User: The target is the acetolactate synthase 3 regulatory subunit domain protein from Alphaproteobacteria.

Target sequence: MTSFLIQLDHAEGSLQRLIGLIERRGFHIDQLAVADAGAHREVRIAVRGRDSGRCSEVLGRQIDRMIGARRVAPAASPHVEEAAPCPA

Starting minibinder: SEETEDERDWRDDEFFQEASKEFKEFFRERFGDEEAERAVKIFFVYDPKGNRVYVYFISSYDFGDEKPYDELLRLFLRLWREFERRARERR

All structures and binding changes here come from computation, not from observation. The first candidate combines F57Y and E84P. What happens?

Advisor: The binder's Phe57 lies against target Ile29 and Leu32, hydrogen bonding to the Leu32 backbone, while its Glu84 forms a salt bridge with target Arg41. The candidate ranks worse, and its placement is uncertain. Proline may disturb the helix, but the two effects cannot be separated.

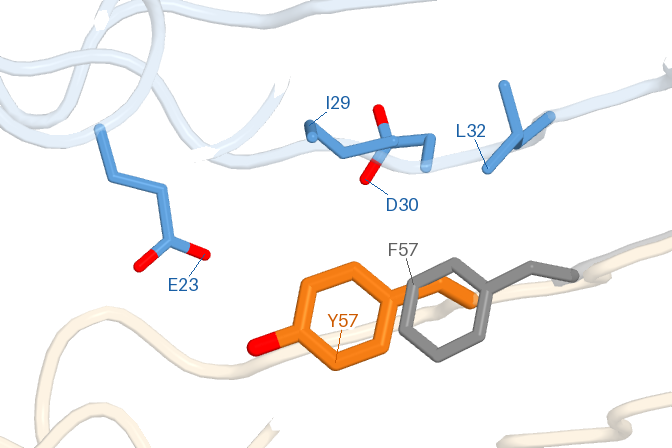
F57Y near target Ile29 and Leu32, with the old side chain gray, the new one orange and target residues blue. Throughout, dashed lines are the polar contacts of just the one model drawn; the text goes by what most predictions agree on, which may be fewer bonds.

User: What about V55L with E84F?

Advisor: Binder Val55 makes a backbone hydrogen bond with target Val34, and Glu84 pairs with target Arg41. The predicted effect is negative. No reliable arrangement emerges, though phenylalanine cannot keep the salt bridge.

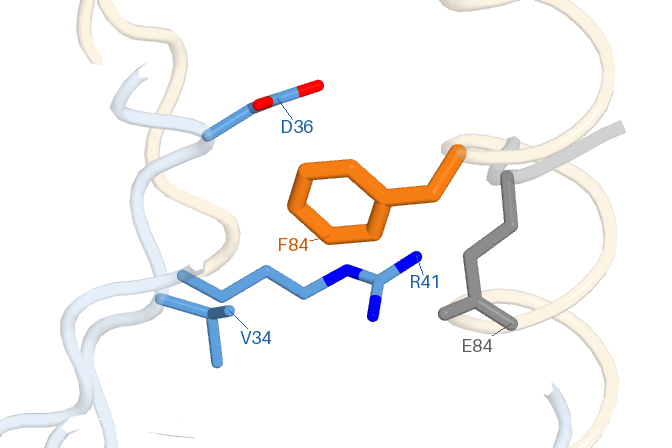
E84F overlaid on the earlier pose, near target Val34, Asp36 and Arg41.

User: And V53F with E84W?

Advisor: Binder Val53 only grazes target Val34, Ala35 and Asp36, while Glu84 holds the salt bridge. The pair is predicted to weaken binding. With the pose in doubt, added bulk and lost charge are both possible causes.

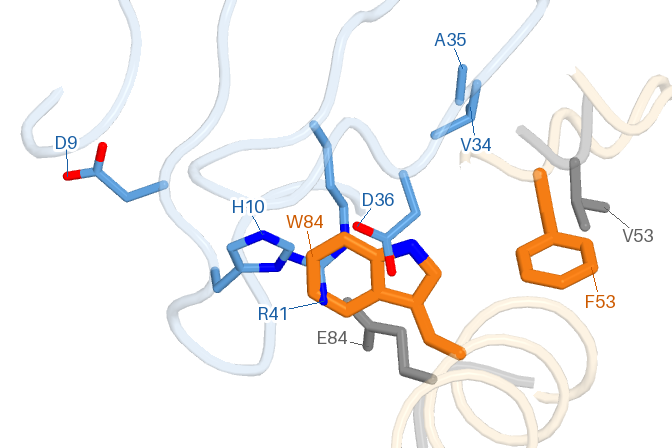
V53F and E84W overlaid on the earlier pose, near target Val34, Asp36 and Arg41.

User: How does Y69R fare?

Advisor: Tyr69, on the binder's fourth helix, hydrogen bonds to the backbone of target Ile29. The replacement is predicted to destabilize the complex. Its contacts are uncertain, but flexible arginine may hold that spot less well than a rigid ring with a hydroxyl.

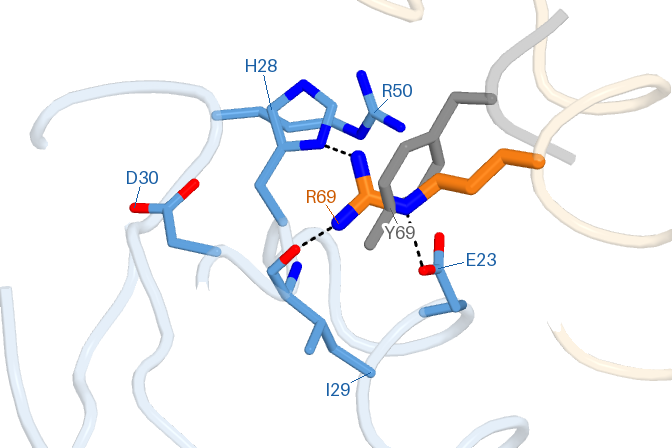
Y69R near target Glu23, Ile29 and Arg50.

User: Suppose Y69F comes with E84D.

Advisor: The binder's Tyr69 and Glu84 make polar links to target Ile29 and Arg41, respectively. This candidate ranks worse and has no dependable pose. Phenylalanine lacks the hydroxyl and aspartate has a shorter reach, so either link could suffer.

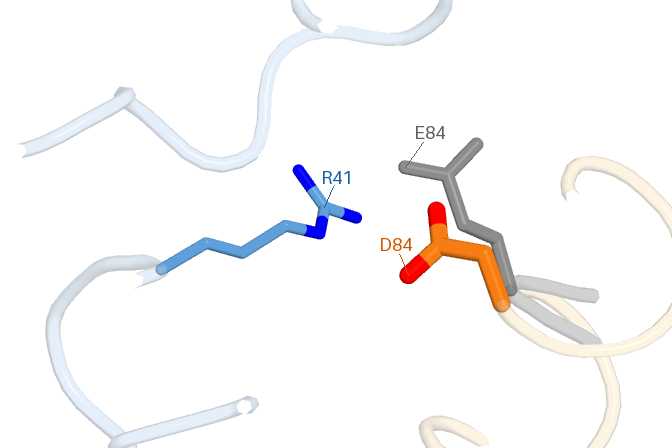
E84D overlaid on the earlier pose, near target Arg41.

User: What does E84F do alone?

Advisor: Glu84, on the binder's fourth helix, offers its negative charge to target Arg41. The replacement is predicted to impair binding. The geometry is unresolved, but losing that charge pair is a plausible cause.

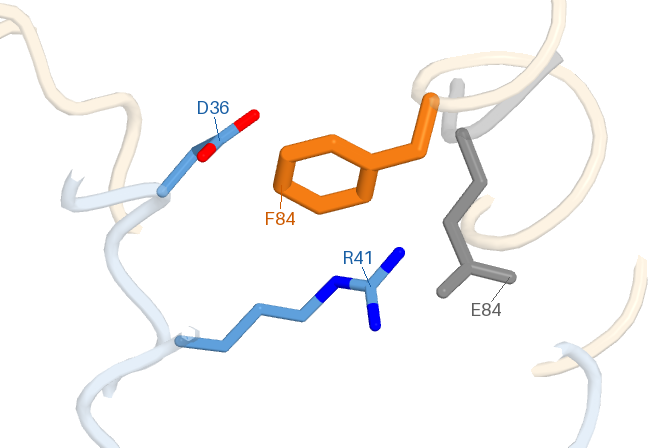
E84F overlaid on the earlier pose, near target Asp36 and Arg41.

User: How about Y54M and W80R?

Advisor: Binder Tyr54 rests on target Ala35, and Trp80 covers target Leu15, Val34 and Arg41. The predicted effect is strongly negative. The candidate cannot be placed reliably. A positive charge beside nonpolar residues and another arginine may be costly, though Y54M could also contribute.

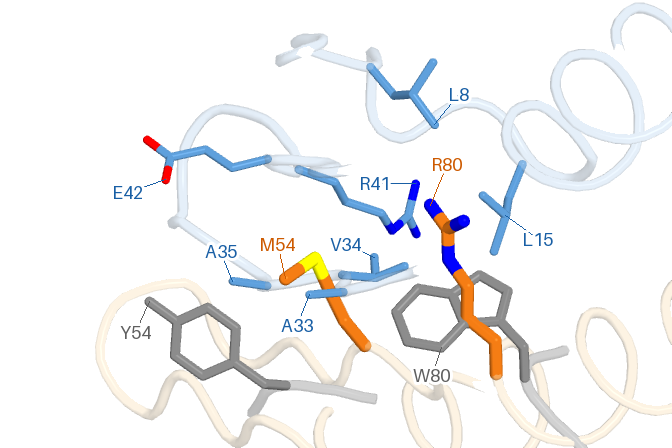
Y54M and W80R overlaid on the earlier pose, near target Leu15, Val34, Ala35 and Arg41.

User: What comes of R52N with E84Y?

Advisor: Binder Arg52 touches target Ala35 and pairs with target Glu42, while Glu84 pairs with target Arg41. Binding is predicted to weaken. The pose is uncertain, but neither neutral side chain can form a salt bridge, which may explain it.

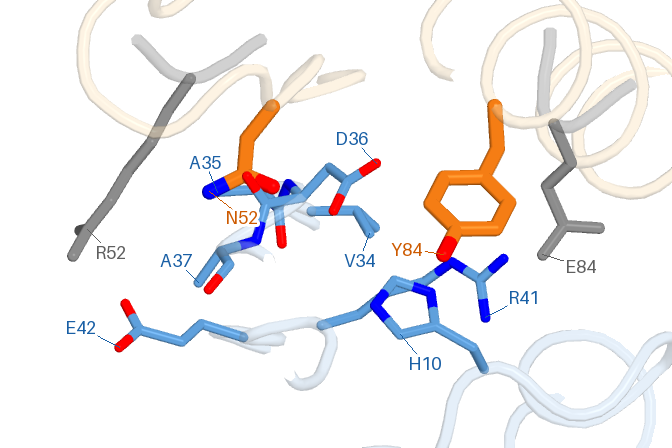
R52N and E84Y overlaid on the earlier pose, near target Ala35, Arg41 and Glu42.

User: And Y69D together with R88E?

Advisor: Binder Tyr69 bonds to the target's Ile29 backbone, and Arg88 just brushes target His10. The candidate ranks far worse, without a trustworthy pose. Aspartate probably cannot stand in for tyrosine, but the charge reversal at 88 may share the blame.

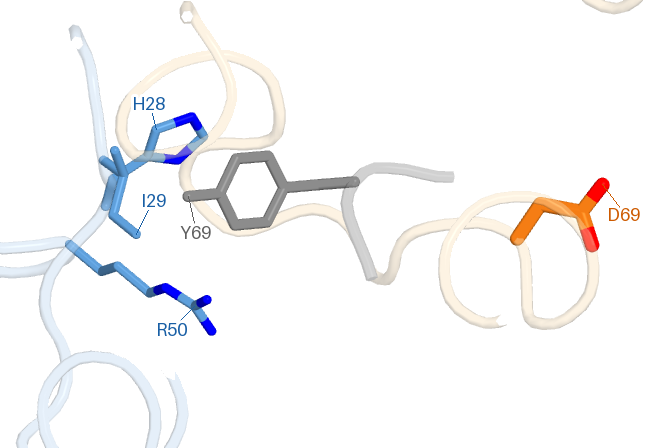
Y69D overlaid on the earlier pose, near target His28, Ile29 and Arg50.

User: What happens with D70R?

Advisor: Asp70, on the binder's fourth helix, sits close to target Glu23, another negative residue. The replacement is predicted to improve binding. Arg70 makes only marginal contact with Glu23, so the gain probably reflects relief of repulsion more than a new bond. This candidate becomes the template.

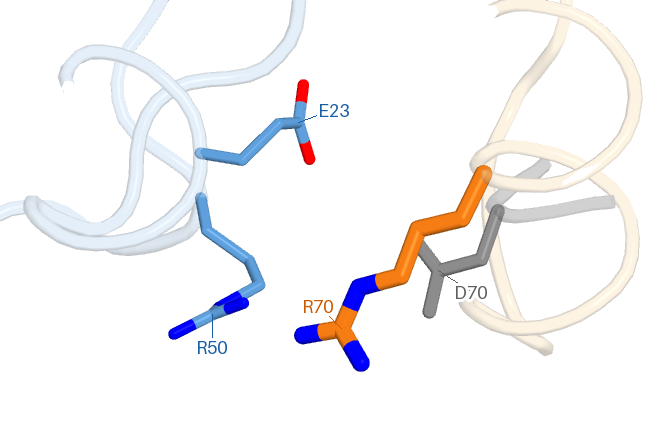
D70R near target Glu23 and Arg50.

User: What does W80M do to that template?

Advisor: The binder's Trp80 now spans target Leu15, Val34, Ala35, Asp36 and Arg41. The predicted effect is negative. Met80 reaches only Val34. The lost coverage may matter, though that need not mean this position requires a large ring.

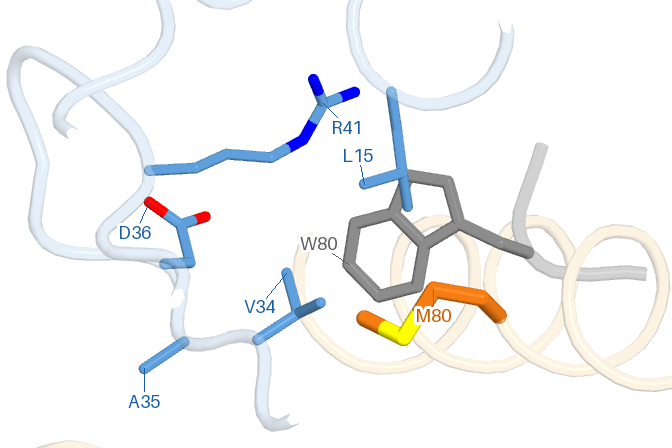
W80M near target Leu15, Val34 and Arg41.

User: And G50Y with W80V?

Advisor: Gly50, in a binder loop, has no lasting target contact, while Trp80 covers the patch around target Val34. The pair is predicted to stabilize the complex. Tyr50 skims target Leu5 and Arg44, and Val80 touches Val34. Binder Asp47 gains a salt bridge with target Arg44, and Tyr54 and Val55 gain contacts, while Phe76 and Arg88 each lose one. Repulsion between binder Glu84 and target Asp36 also disappears. A better fit along the strands may outweigh the smaller side chain at 80. Neither replacement can be credited alone, and both enter the template.

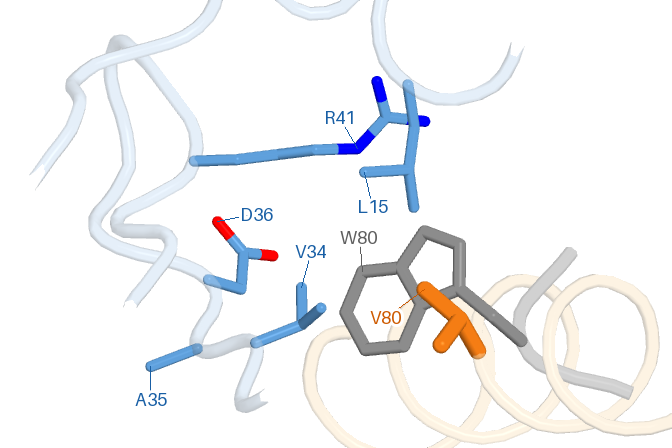
W80V near target Leu15, Val34 and Arg41.

User: How does V55L fare by itself?

Advisor: Val55, on the binder's second strand, lies against target Val34 and shares a backbone hydrogen bond with it. This candidate ranks far better. Leu55 keeps only the hydrogen bond, so local contacts do not explain the gain. Binder Asp62 now bonds to target His28 and Arg50, despite approaching the like-charged Glu23. Binder Arg52 and Glu66 lose salt bridges, and Tyr54 leaves target Glu42. Leucine may subtly reseat the binder, a benefit perhaps masked earlier by E84F or the different template. V55L is carried forward.

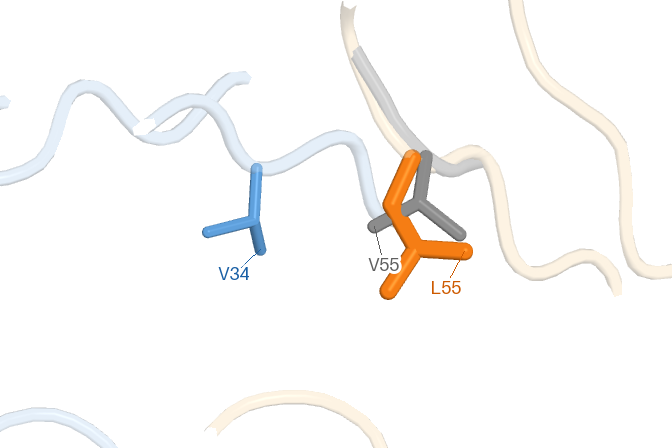
V55L beside target Val34.

User: What about Y56E?

Advisor: Binder Tyr56 lies across target Gln31 and Ala33 and hydrogen bonds to target Arg44. The replacement is predicted to weaken binding greatly. Glu56 retains only Ala33, and binder Asp62 loses its links to target His28 and Arg50. Although its charge complements Arg44, glutamate forms no salt bridge, suggesting that the ring's shape and reach matter more.

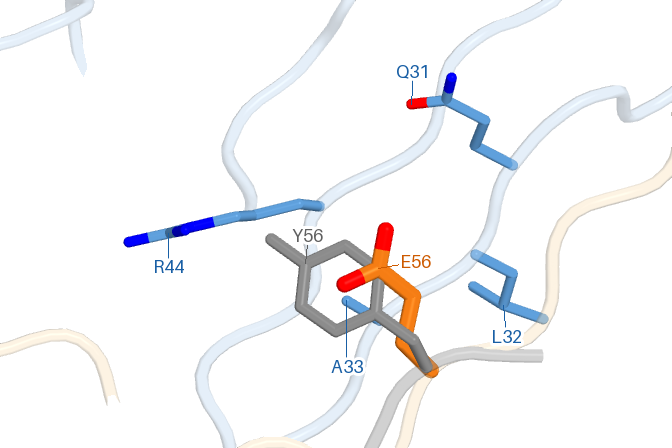
Y56E near target Gln31, Ala33 and Arg44.

User: Suppose K49E is paired with F57L.

Advisor: Binder Lys49 sits in a loop without a stable target contact, and Phe57 bonds to target Leu32 through the backbone. The candidate is predicted to impair binding. Glu49 finds no partner and Leu57 keeps the bond, but binder Phe63 and Phe76 lose touch with target Leu32 and Leu15, respectively. The ring at 57 may support these residues, though K49E could play a part.

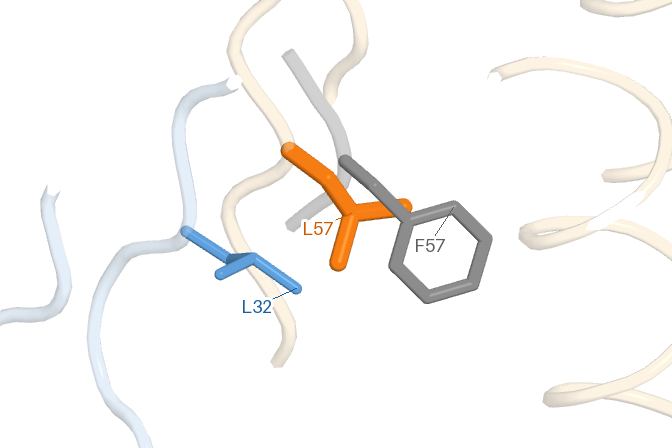
F57L beside target Leu32.

User: What if Y56E and E84F come together?

Advisor: Binder Tyr56 engages target Gln31, Ala33 and Arg44, while Glu84 touches target Asp36 and pairs with Arg41. The complex is predicted to be much less stable. The binder shifts, Glu56 keeps only Ala33, and Phe84 spreads over target Val34, Ala35, Asp36 and Arg41. Binder Phe57, Tyr69 and Phe83 gain contacts, but Asp62 loses its bonds. Y56E alone already carries a large penalty, and the extra packing does not rescue it.

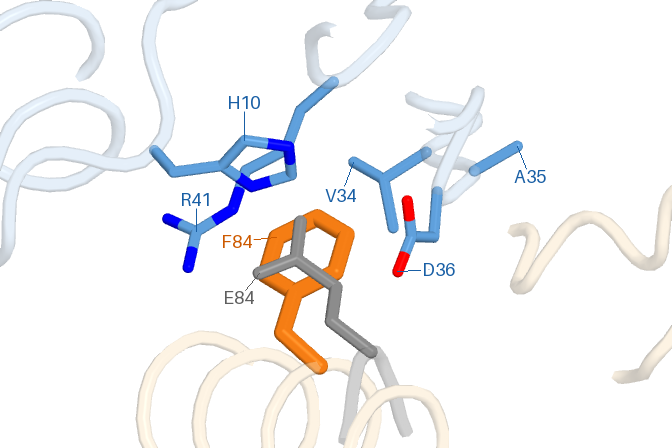
E84F near target Val34, Asp36 and Arg41.

User: And F57M?

Advisor: In the template, binder Phe57 meets the target through its backbone bond to Leu32. The predicted effect is large and negative. Met57 preserves that bond, yet binder Phe63 loses contact with target Ile19 and its backbone bond to Glu23, and Asp62 lets go of target His28. As with leucine, the damage appears elsewhere, suggesting that phenylalanine braces the neighboring binder loop.

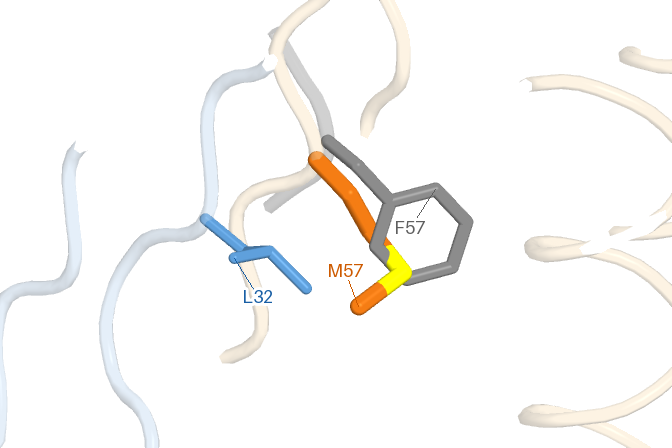
F57M beside target Leu32.

User: How does Y54E turn out?

Advisor: Binder Tyr54 covers target Ala33, Val34, Ala35 and Arg44, also hydrogen bonding to that arginine. The candidate ranks far worse. Glu54 touches only Ala35, and the binder moves. Its Arg52, Phe57 and Tyr69 regain earlier contacts, but Asp47 parts from target Arg44 and Asp62 from target His28. The broad ring probably helps seat the strand in a way glutamate cannot.

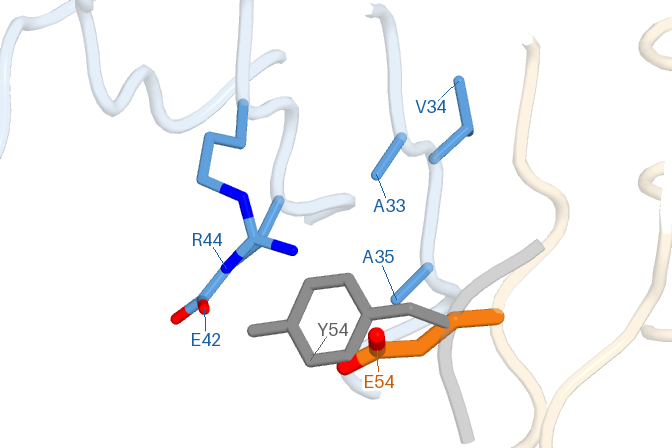
Y54E near target Ala33, Ala35 and Arg44.

User: What does E84F alone do on this template?

Advisor: Binder Glu84 touches target Asp36 and forms its salt bridge with Arg41. The replacement is predicted to weaken binding. Phe84 contacts target Val34, Ala35, Asp36 and Arg41. Binder Arg52 and Glu66 recover salt bridges and Leu55 gains packing, while Asp62 loses its bonds. Wider contact apparently cannot repay the polar links given up at 84 and 62.

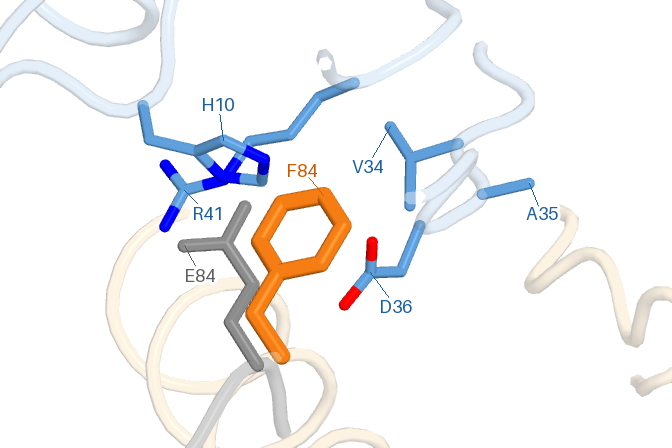
E84F beside target Val34, Ala35, Asp36 and Arg41.

User: Which design is best overall, and what does this target want?

Advisor: The best carries G50Y, V55L, D70R and W80V. It ranks far better than the start, and its interface is predicted with confidence.

Final sequence: SEETEDERDWRDDEFFQEASKEFKEFFRERFGDEEAERAVKIFFVYDPKYNRVYLYFISSYDFGDEKPYRELLRLFLRLVREFERRARERR

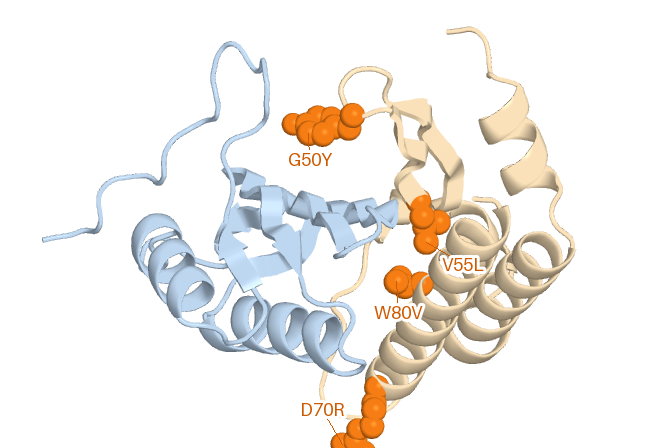
The final complex, with the target pale blue, the binder pale orange and side chains that differ from the start as orange spheres.

The predictions favor a binder strand that pairs with target Leu32 and Val34 through the backbones of positions 57 and 55. They favor leucine at 55, phenylalanine at 57, and tyrosines at 54 and 56 to cover the target strand and hydrogen bond to its Arg44.

Nonpolar binder residues Phe63, Leu73, Phe76, Leu77 and Val80 cover the target surface around Leu15, Ile19, Leu32 and Val34. Valine at 80 is supported only alongside Tyr50. Around this surface, the favored design pairs binder Asp47, Asp62 and Glu84 with target Arg44, Arg50 and Arg41, respectively, and has arginine in place of aspartate at 70.

The predictions argue against glutamate at 54 or 56, methionine at 57 or 80, and trading Glu84 for an aromatic ring. Replacing Tyr69 also fares poorly, though only on the starting design.